# Side-chain replacements in a nanobody against a DUF11 protein

The target is a DUF11 domain-containing protein from Clostridioides difficile.

Target sequence: VSQTAIGTIINTATVSSTTPDPNPDNNTSTSEIDISSSADISVVKRSNQIVVVPGDVLDYTIEVRNAGPSTAQNVTLTDNIPASILSPEYSIDNGVTFQPWNGSLSIGTLDAGEIRNIIIRGIVSQTAIGTIINTATVSSTTPDPNPDNNTSTSEIDISSSADISVIKLA

Starting nanobody, numbered sequentially rather than by an antibody scheme: QVQLQESGGGLVQPGGSLRLSCIASGRTSSINIVGWFRQVPGKERTFVSGINFILNLLYYVNSVKGRFTISRDRAKNTVYLQMNSLKPEDTAVYYCAANDYGDGKRYWGQGTQVTVSS

Computed backbone of the complex, before any changes:
């Protein structure tokens, strides 16, 4: 049996129901909702940086997860990297190799319970000011009833000074 | 989820001292970084000092290094900013921010006013 959960829910609905009816000829008092598969895709974008200066390397760790119950098909991660982050690259092997980031990554199939980790890094522009706000979005062709968890936004501030002092505690 | 409450601001003369507190409540177990920022009306918020709980690093902009000290009381879920030798240019609203590694979000307090004037 595939990781895809397929089933039929018999839903009794009235004529005034807002639920779509895939079989209109016989739907005056009852409708069927076919839940052929359903996944819960989420993304969390993480950083261990609170402030950067121009010229720093900026890193994000992105976790994409399918809570299930079905396998998610055609999972895509999208991240429109702000122009203030130059030469963005990504890794799918925990930072061993990097490739240029062009705005999206096809993750493909993500089984129930599976997690995929992506690193995105870039160089803070010399003209960057203010706060770097960066949002990652995940999507899938498999229906996802919980869309609220499919975006994640990170904020990292830019110091106007190259003069951040760092002190290691014992 | 995470709430931050600043306190300890006020009016002080040049050369004086204040201690700001940032108390975290809610789901605090995955907070990995806390920072202090300040904002003068009409200008951008700027970074002042930060503490990274995982790497045990302290950060200071050079304009406050030696005068300001950031510290943590883990038992009270509180981060302090001890501000000594205060100058008029330190006048601002001071904000605490916490990064929560669990949900990837940054949380902000409401701010506390610090005014340094004769």
């Amino acid at each position: 049996v595939s990781q895809t959960a397929i089933g039929t829910i018999i839903n009794t609905a009235t004529v005034s129901s807002t639920t779509p009816d895939p079989n209109p000829d016989n739907n005056t008092s009852t409708s069927e909702i076919d839940i052929s598969s359903s996944a819960d895709i989420s993304v969390v974008k993480r950083s261990n940086q609170i402030v950067v200066v121009p010229g720093d390397v900026l890193d994000y760790t992105i976790e994409v997860r399918n809570a299930g119950p079905s396998t998610a098909q055609n999972v895509t991660l999208t991240d429109n990297i702000p122009a203030s982050i130059l030469s963005p690259e990504y890794s799918i092997d925990n930072g061993v190799t990097f490739q240029p980031w062009n705005g999206s990554l096809s993750i493909g199939t993500l089984d129930a319970g599976e997690i995929r980790n992506i690193i995105i890094r870039g160089i803070v522009s010399q003209t960057a000011i203010g706060t770097i706000i960066n949002t990652a979005t995940v999507s899938s062709t498999t229906p996802d009833p919980n869309p609220d968890n499919n975006t994640s936004t990170s904020e990292i501030d830019i110091s106007s000074s190259a003069d951040i002092s760092v002190i290691k505690l014992a | 989820q995470v709430q931050l409450q600043e306190s300890g601001g006020g009016l002080v003369q040049p050369g004086g001292s204040l201690r700001l507190s940032c108390i975290a409540s809610g789901r605090t177990s995955s907070i990995n970084i806390v920072g202090w920022f300040r904002q003068v009306p009409g200008k951008e918020r700027t970074f002042v000092s930060g503490i990274n709980f995982i790497l045990n690093l302290l950060y200071y902009v050079n304009s406050v290094k030696g005068r300001f000290t950031i510290s943590r009381d883990r038992a009270k879920n509180t981060v302090y900013l001890q501000m000594n030798s205060l100058k008029p240019e330190d006048t601002a609203v001071y904000y605490c921010a916490a990064n929560d590694y669990g949900d990837g979000k940054r949380y902000w307090g409401q701010g506390t006013q610090v005014t340094v004037s004769s």

Every structure and binding outcome described here is a computational prediction, not a measurement.

Round 1. G102A+R106L alters CDR3 of the starting binder, our first template (the best design so far). G102 hydrogen-bonds through its backbone to target R46, while R106 salt-bridges target D157 and hydrogen-bonds to the backbone of target I50 and E155. In the prediction, the pair appears highly detrimental to binding. Neither new residue keeps a steady contact, and the binder shifts, taking its F47 off target I50. Leucine cannot supply arginine's polar bonds, a plausible but unisolated cause.

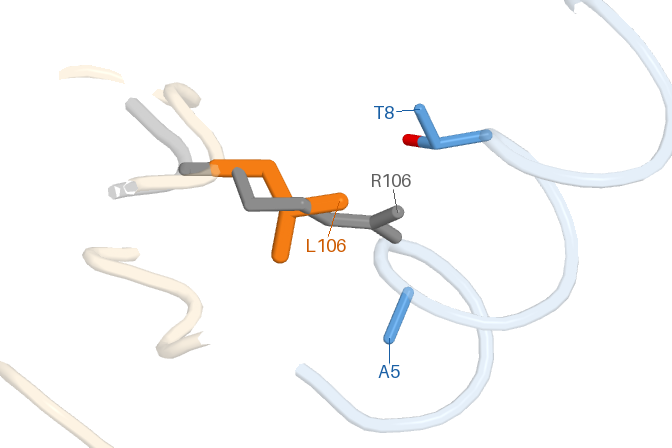
R106L near target A5 and T8, with the old binder laid onto the new pose (old side chain gray, new orange, target residues blue). Throughout, dashed lines are the polar contacts of just the one model drawn; only those that persist from model to model count as bonds in the text.

Round 2. I33L+L57D+L58I+G102A is tried on the same template. I33 rests against target N48, Q49 and I50, L57 against target V166 and K168, and L58 against target L169; G102 bonds to target R46. This binder outperforms the template in predicted binding, and all four replacements carry forward. D57 salt-bridges target K168, I58 preserves leucine's contacts, L33 gives up target Q49, and A102 loses the backbone bond. Elsewhere, R106 settles against target I50 and W108 hydrogen-bonds to target E155. The new charge pair is an attractive explanation, but cannot be credited alone.

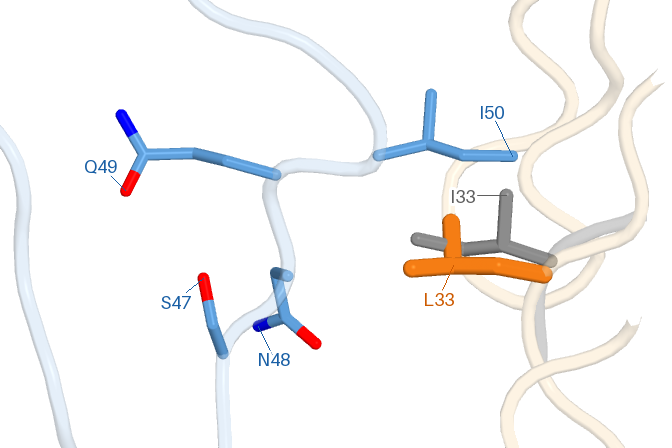
I33L with target S47, N48, Q49 and I50.

Round 3. D103S+R106Y changes an aspartate that grazes target V44 and S152, and the arginine that contacts target I50 and D157. If both are introduced, binding is expected to weaken sharply. No reliable pose emerges. Losing the positive charge beside target D157 may contribute.

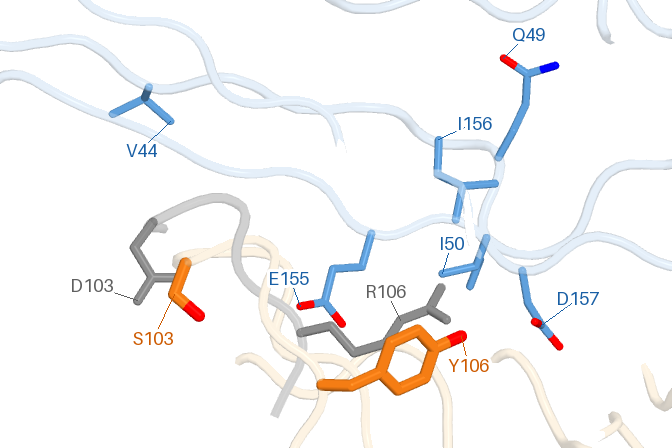
D103S+R106Y with target V44, Q49, I50, E155, I156 and D157.

Round 4. Y101N replaces a CDR3 tyrosine that lies against target R46 and bonds to it through the binder backbone. Carrying Y101N, the binder forms a far weaker predicted interaction than the template does. Asparagine keeps that bond and adds a side-chain hydrogen bond, but the packing disappears. A broad aromatic face probably suits this arginine better than a small polar group.

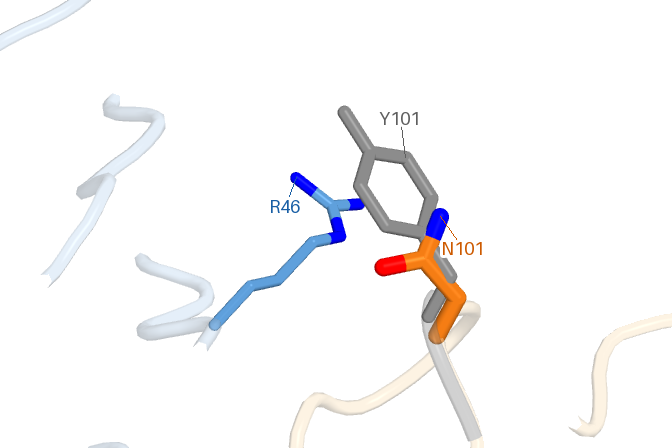
Y101N with target R46.

Round 5. G35D adds a side chain where CDR1 only brushes target I50. It leaves the modelled hold on the target much looser, with no dependable pose. There may be too little room here, or too little water to accommodate a charge beside the hydrophobic isoleucine.

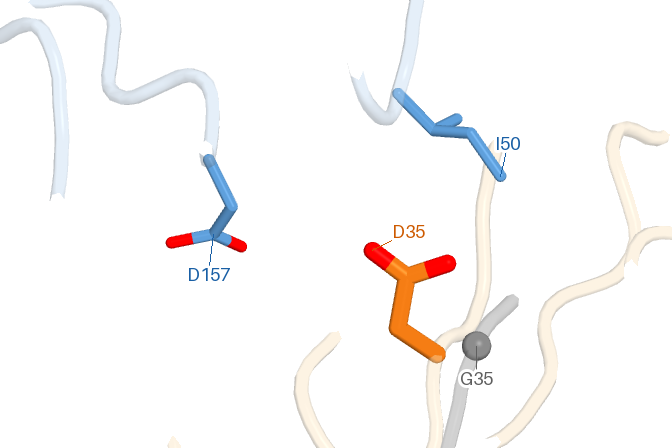
G35D with target I50 and D157.

Round 6. D57L+I58L+Y101G+A102S involves two patches: D57 and I58 meet target V166 through L169, while Y101 and A102 sit by target R46. The model says the set greatly weakens the interface. The salt bridge to target K168 and the packing against target R46 vanish, although the backbone bonds survive. Either loss could matter.

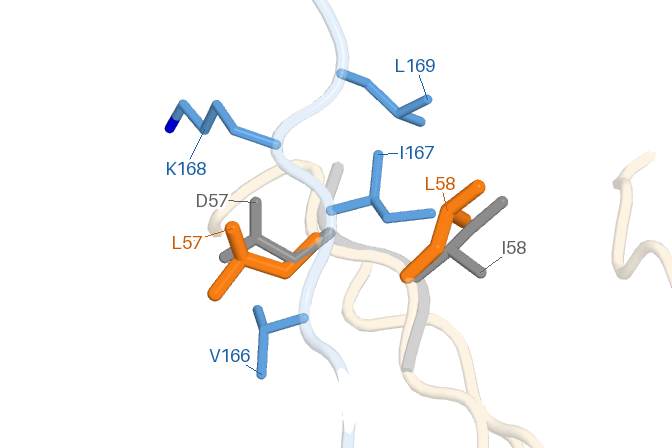
D57L+I58L with target V166, I167, K168 and L169.

Round 7. L55K+Y59N+Y101N+R106E spans CDR2 and CDR3. The L55 backbone bonds to target K168, Y59 covers target I164 and V166, Y101 meets target R46, and R106 pairs with target D157. Computationally, the combination appears very harmful to binding. The binder cannot be placed with confidence. Y101N was already costly alone, and E106 may repel target D157.

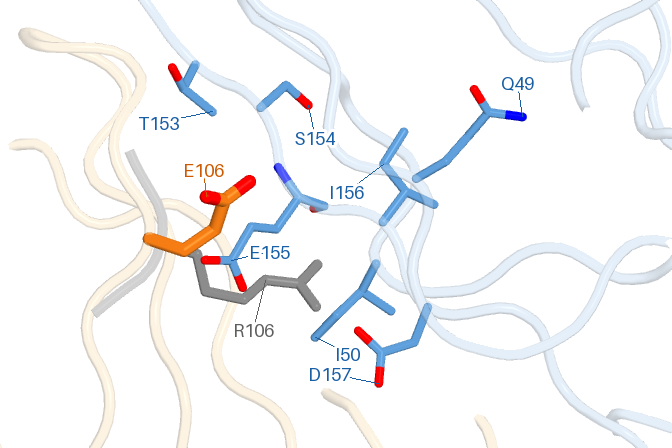
R106E, with the variant laid onto the earlier pose, beside target Q49, I50 and T153 through D157.

Round 8. Y59N+R106A shortens the tyrosine on target I164 and V166 and the arginine on target I50 and D157. This binder falls far short of the template in predicted binding. It adopts a different pose, where N59 has no lasting contact and A106 merely skims target I50. Both original side chains may help orient the binder, though their contributions are not separated.

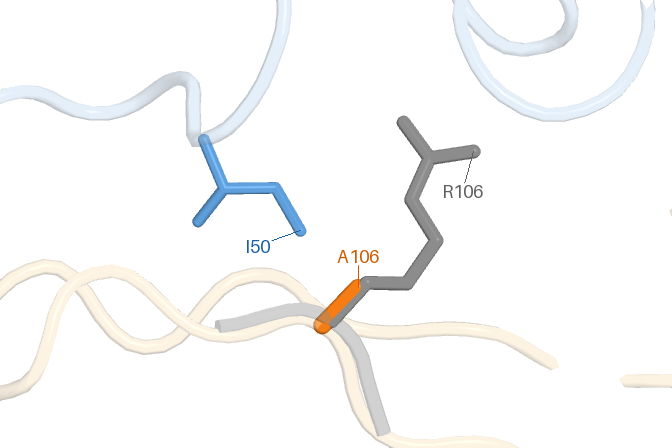
R106A near target I50, with the old binder laid onto the new pose.

Round 9. N32L+L55F+N56F+A102L adds hydrophobic surface. N32 hydrogen-bonds to target N48, the L55 and N56 backbones bond to target K168 and L169 respectively, and A102 grazes target V44 and R46. If these replacements are made, predicted binding drops steeply. With no trustworthy pose, the contacts cannot tell us why.

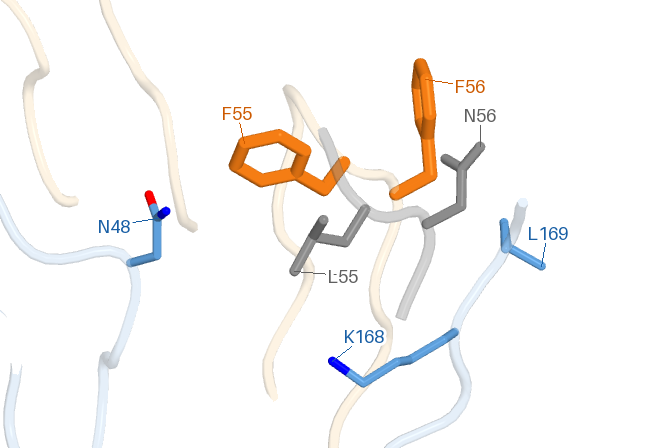
L55F+N56F with target N48, K168 and L169.

Round 10. Y101G removes the ring beside target R46. Carrying it, the binder has a much weaker computed interaction than the template. The backbone hydrogen bond persists without the packing, as it did with asparagine. Together, these two single replacements suggest that the ring itself matters.

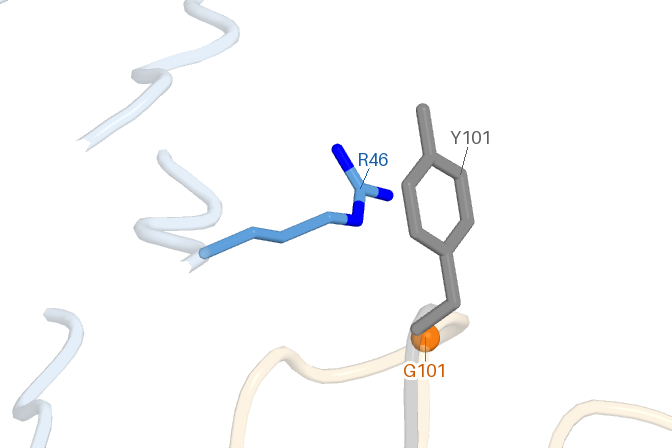
Y101G with target R46.

Round 11. L33I+D57P+N99H+K105G reaches all three CDRs. L33 touches target N48 and I50, D57 pairs with target K168, N99 brushes target S47, and K105 has no consistent partner. The set leaves the predicted grip far looser. H99 gains packing against target I50, but the salt bridge goes, as do the hydrogen bonds from L55 to target K168 and from W108 to target E155. Proline lacks the charge and might also distort CDR2.

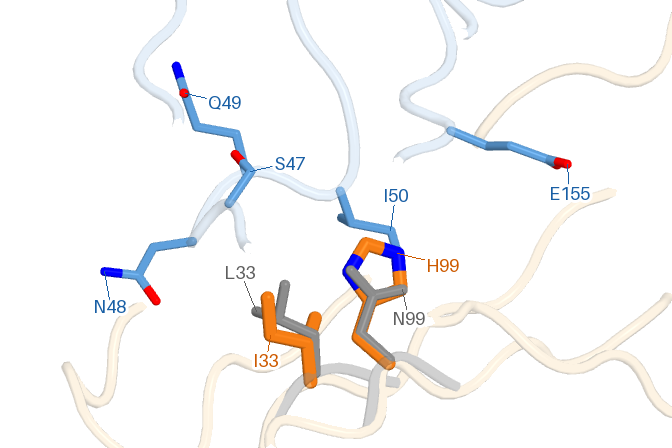
L33I+N99H with target S47, N48, Q49, I50 and E155.

Round 12. V34L+D57A changes a valine that skims target I50 and the aspartate on target V166 and K168. According to the model, the interface weakens severely. L34 remains marginal, and A57 makes only glancing contacts. Y59 leaves target I164, and the L55 and W108 hydrogen bonds disappear again. New framework contacts with target A162 and D163 apparently cannot compensate. The missing salt bridge is a suspect, though V34L may contribute.

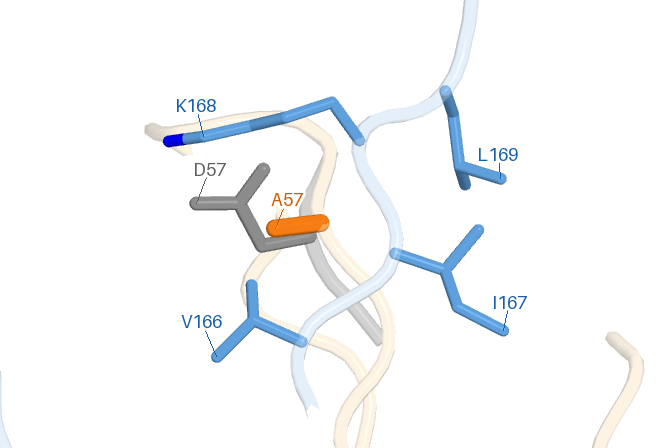
D57A with target V166, I167, K168 and L169.

Round 13. D57S+G104S replaces the partner of target K168 and a glycine lightly touching target V44, K45, R46 and T153. The pair appears strongly detrimental to predicted binding. No convincing pose is found, so lost charge pairing and reduced CDR3 flexibility both remain conjectures.

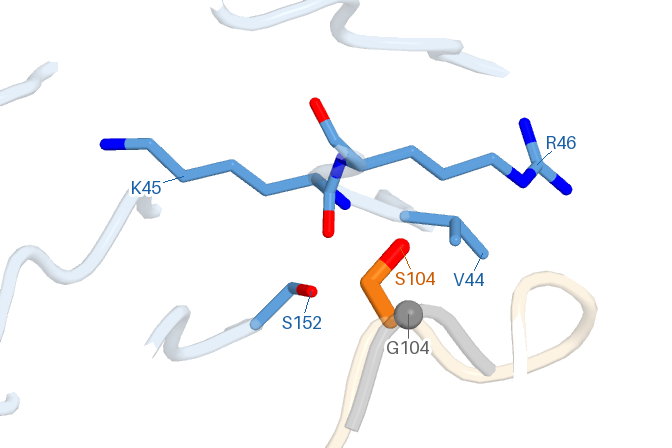
G104S, with the variant laid onto the earlier pose, beside target V44, K45, R46 and S152.

Round 14. N52A+N56I+Y59Q+Y101Q exchanges two asparagines and two tyrosines. N52 grazes target N48, N56 meets target L169, Y59 covers target I164 and V166, and Y101 lies against target R46. This binder is predicted to underperform the template by a wide margin. Its placement is uncertain, but losing the Y101 ring fits the earlier pattern.

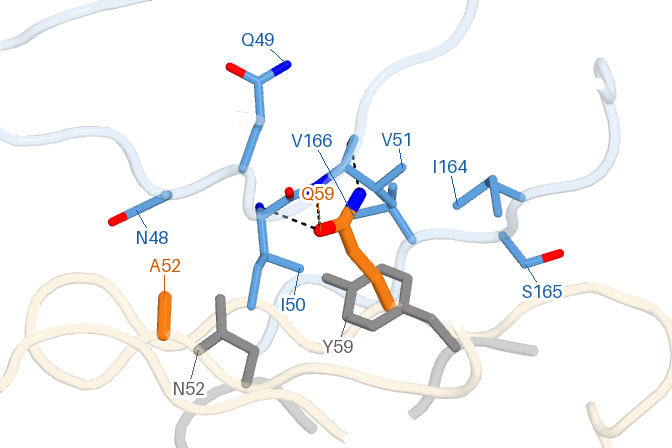
N52A+Y59Q with target N48 through V51 and I164 through V166.

Round 15. A102Y, made on the template from round 2, enlarges a residue that only brushes target V44 and R46. If it is introduced, binding is expected to improve, so this becomes the template. Tyrosine touches the same residues just as lightly. The gain belongs to this replacement, but the contacts do not explain it.

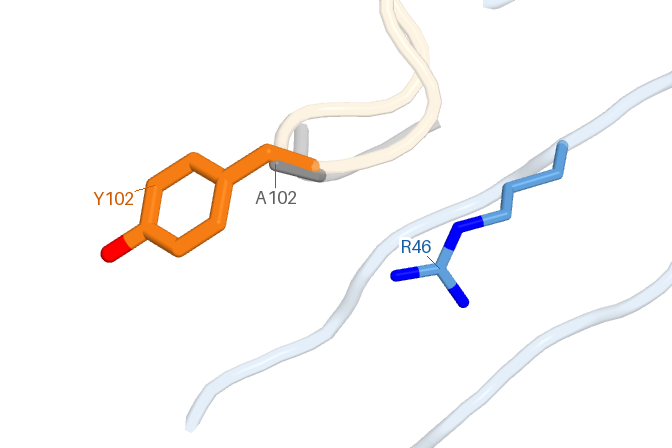
A102Y with target R46.

Round 16. I58L+D103G changes an isoleucine that pairs backbones with target I167 and leans on target L169, plus the aspartate near target V44 and S152. Carrying both, the binder forms a far weaker modelled interaction than the template does. L58 keeps those contacts and G103 gains a backbone bond to target T153. Other contacts also form, but L33 leaves target N48 and I50, and Y59 leaves target I164. The lost packing may outweigh the added hydrogen bonds.

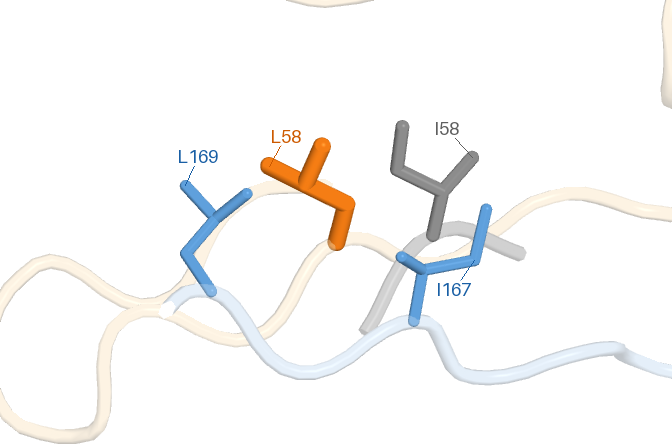
I58L with target I167 and L169.

Round 17. D57I+I58L+Y101G+D103N alters the CDR2 pair along target V166 through L169, the ring on target R46, and the aspartate near target V44 and S152. It leaves the computed hold much looser. Y102 gains a backbone bond to target R46, and R106 gains polar contacts with target E155 and D157. However, the salt bridge to target K168 and the Y101 packing are gone, which probably matters more.

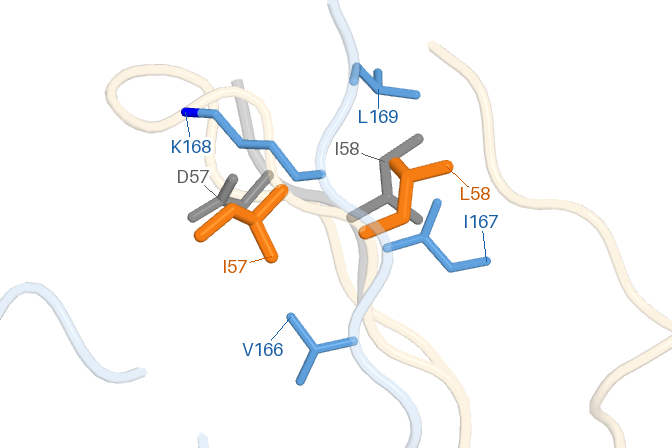
D57I+I58L with target V166, I167, K168 and L169.

Round 18. N32S+L55E changes residues that, in the round 15 template, only graze target N48 and K168 respectively. The model says the pair strengthens the interface, and both replacements are kept. S32 makes no stable contact, while E55 and N52 now hydrogen-bond to target N48. Glutamate can accept a hydrogen bond from an amide as leucine cannot, a plausible advantage, although neither replacement is tested alone.

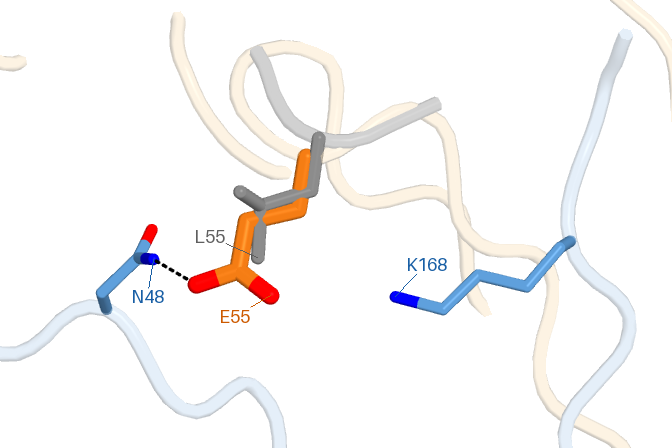
L55E with target N48 and K168.

The best design comes from round 18 and carries N32S+I33L+L55E+L57D+L58I+G102Y relative to the start. Its predicted binding is far better than the starting nanobody's, and its interface is modelled with confidence.

Final sequence: QVQLQESGGGLVQPGGSLRLSCIASGRTSSISLVGWFRQVPGKERTFVSGINFIENDIYYVNSVKGRFTISRDRAKNTVYLQMNSLKPEDTAVYYCAANDYYDGKRYWGQGTQVTVSS

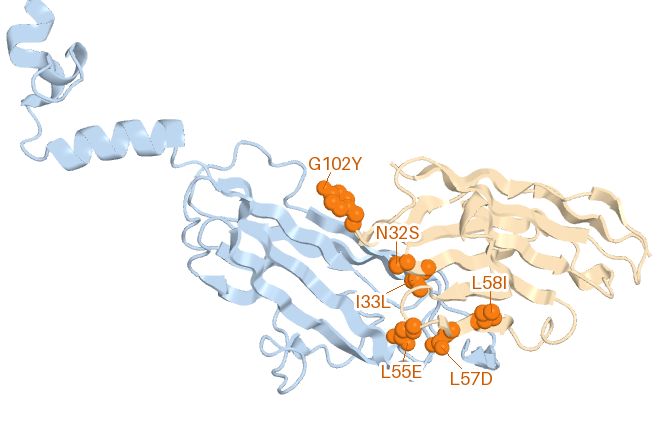
The final complex, with the target pale blue, the binder pale orange and side chains that differ from the start as orange spheres.

The predictions favor a binder that pairs the backbones of its residues 56, 58, 60 and 62 with target L169, I167, S165 and D163. Along this stretch they favor aspartate at binder position 57, facing target K168. The hydrophobic patch of target I50, V51, I164 and V166 suits nonpolar or aromatic cover from binder L33, F47 and Y59, while target N48 suits hydrogen-bonding partners such as binder N52 and E55.

In CDR3, single replacements support tyrosine at both 101 and 102, near target R46. Arginine is also favored at binder position 106, though it is only ever replaced alongside other residues. In the final model it contacts target Q49, I50 and E155, while binder R45 supplies the salt bridges to target E155 and D157. The predictions argue against aspartate at binder position 35 and against removing the Y101 ring. Less directly, they discourage neutralizing D57, shrinking Y59, or trading established packing for extra hydrogen bonds.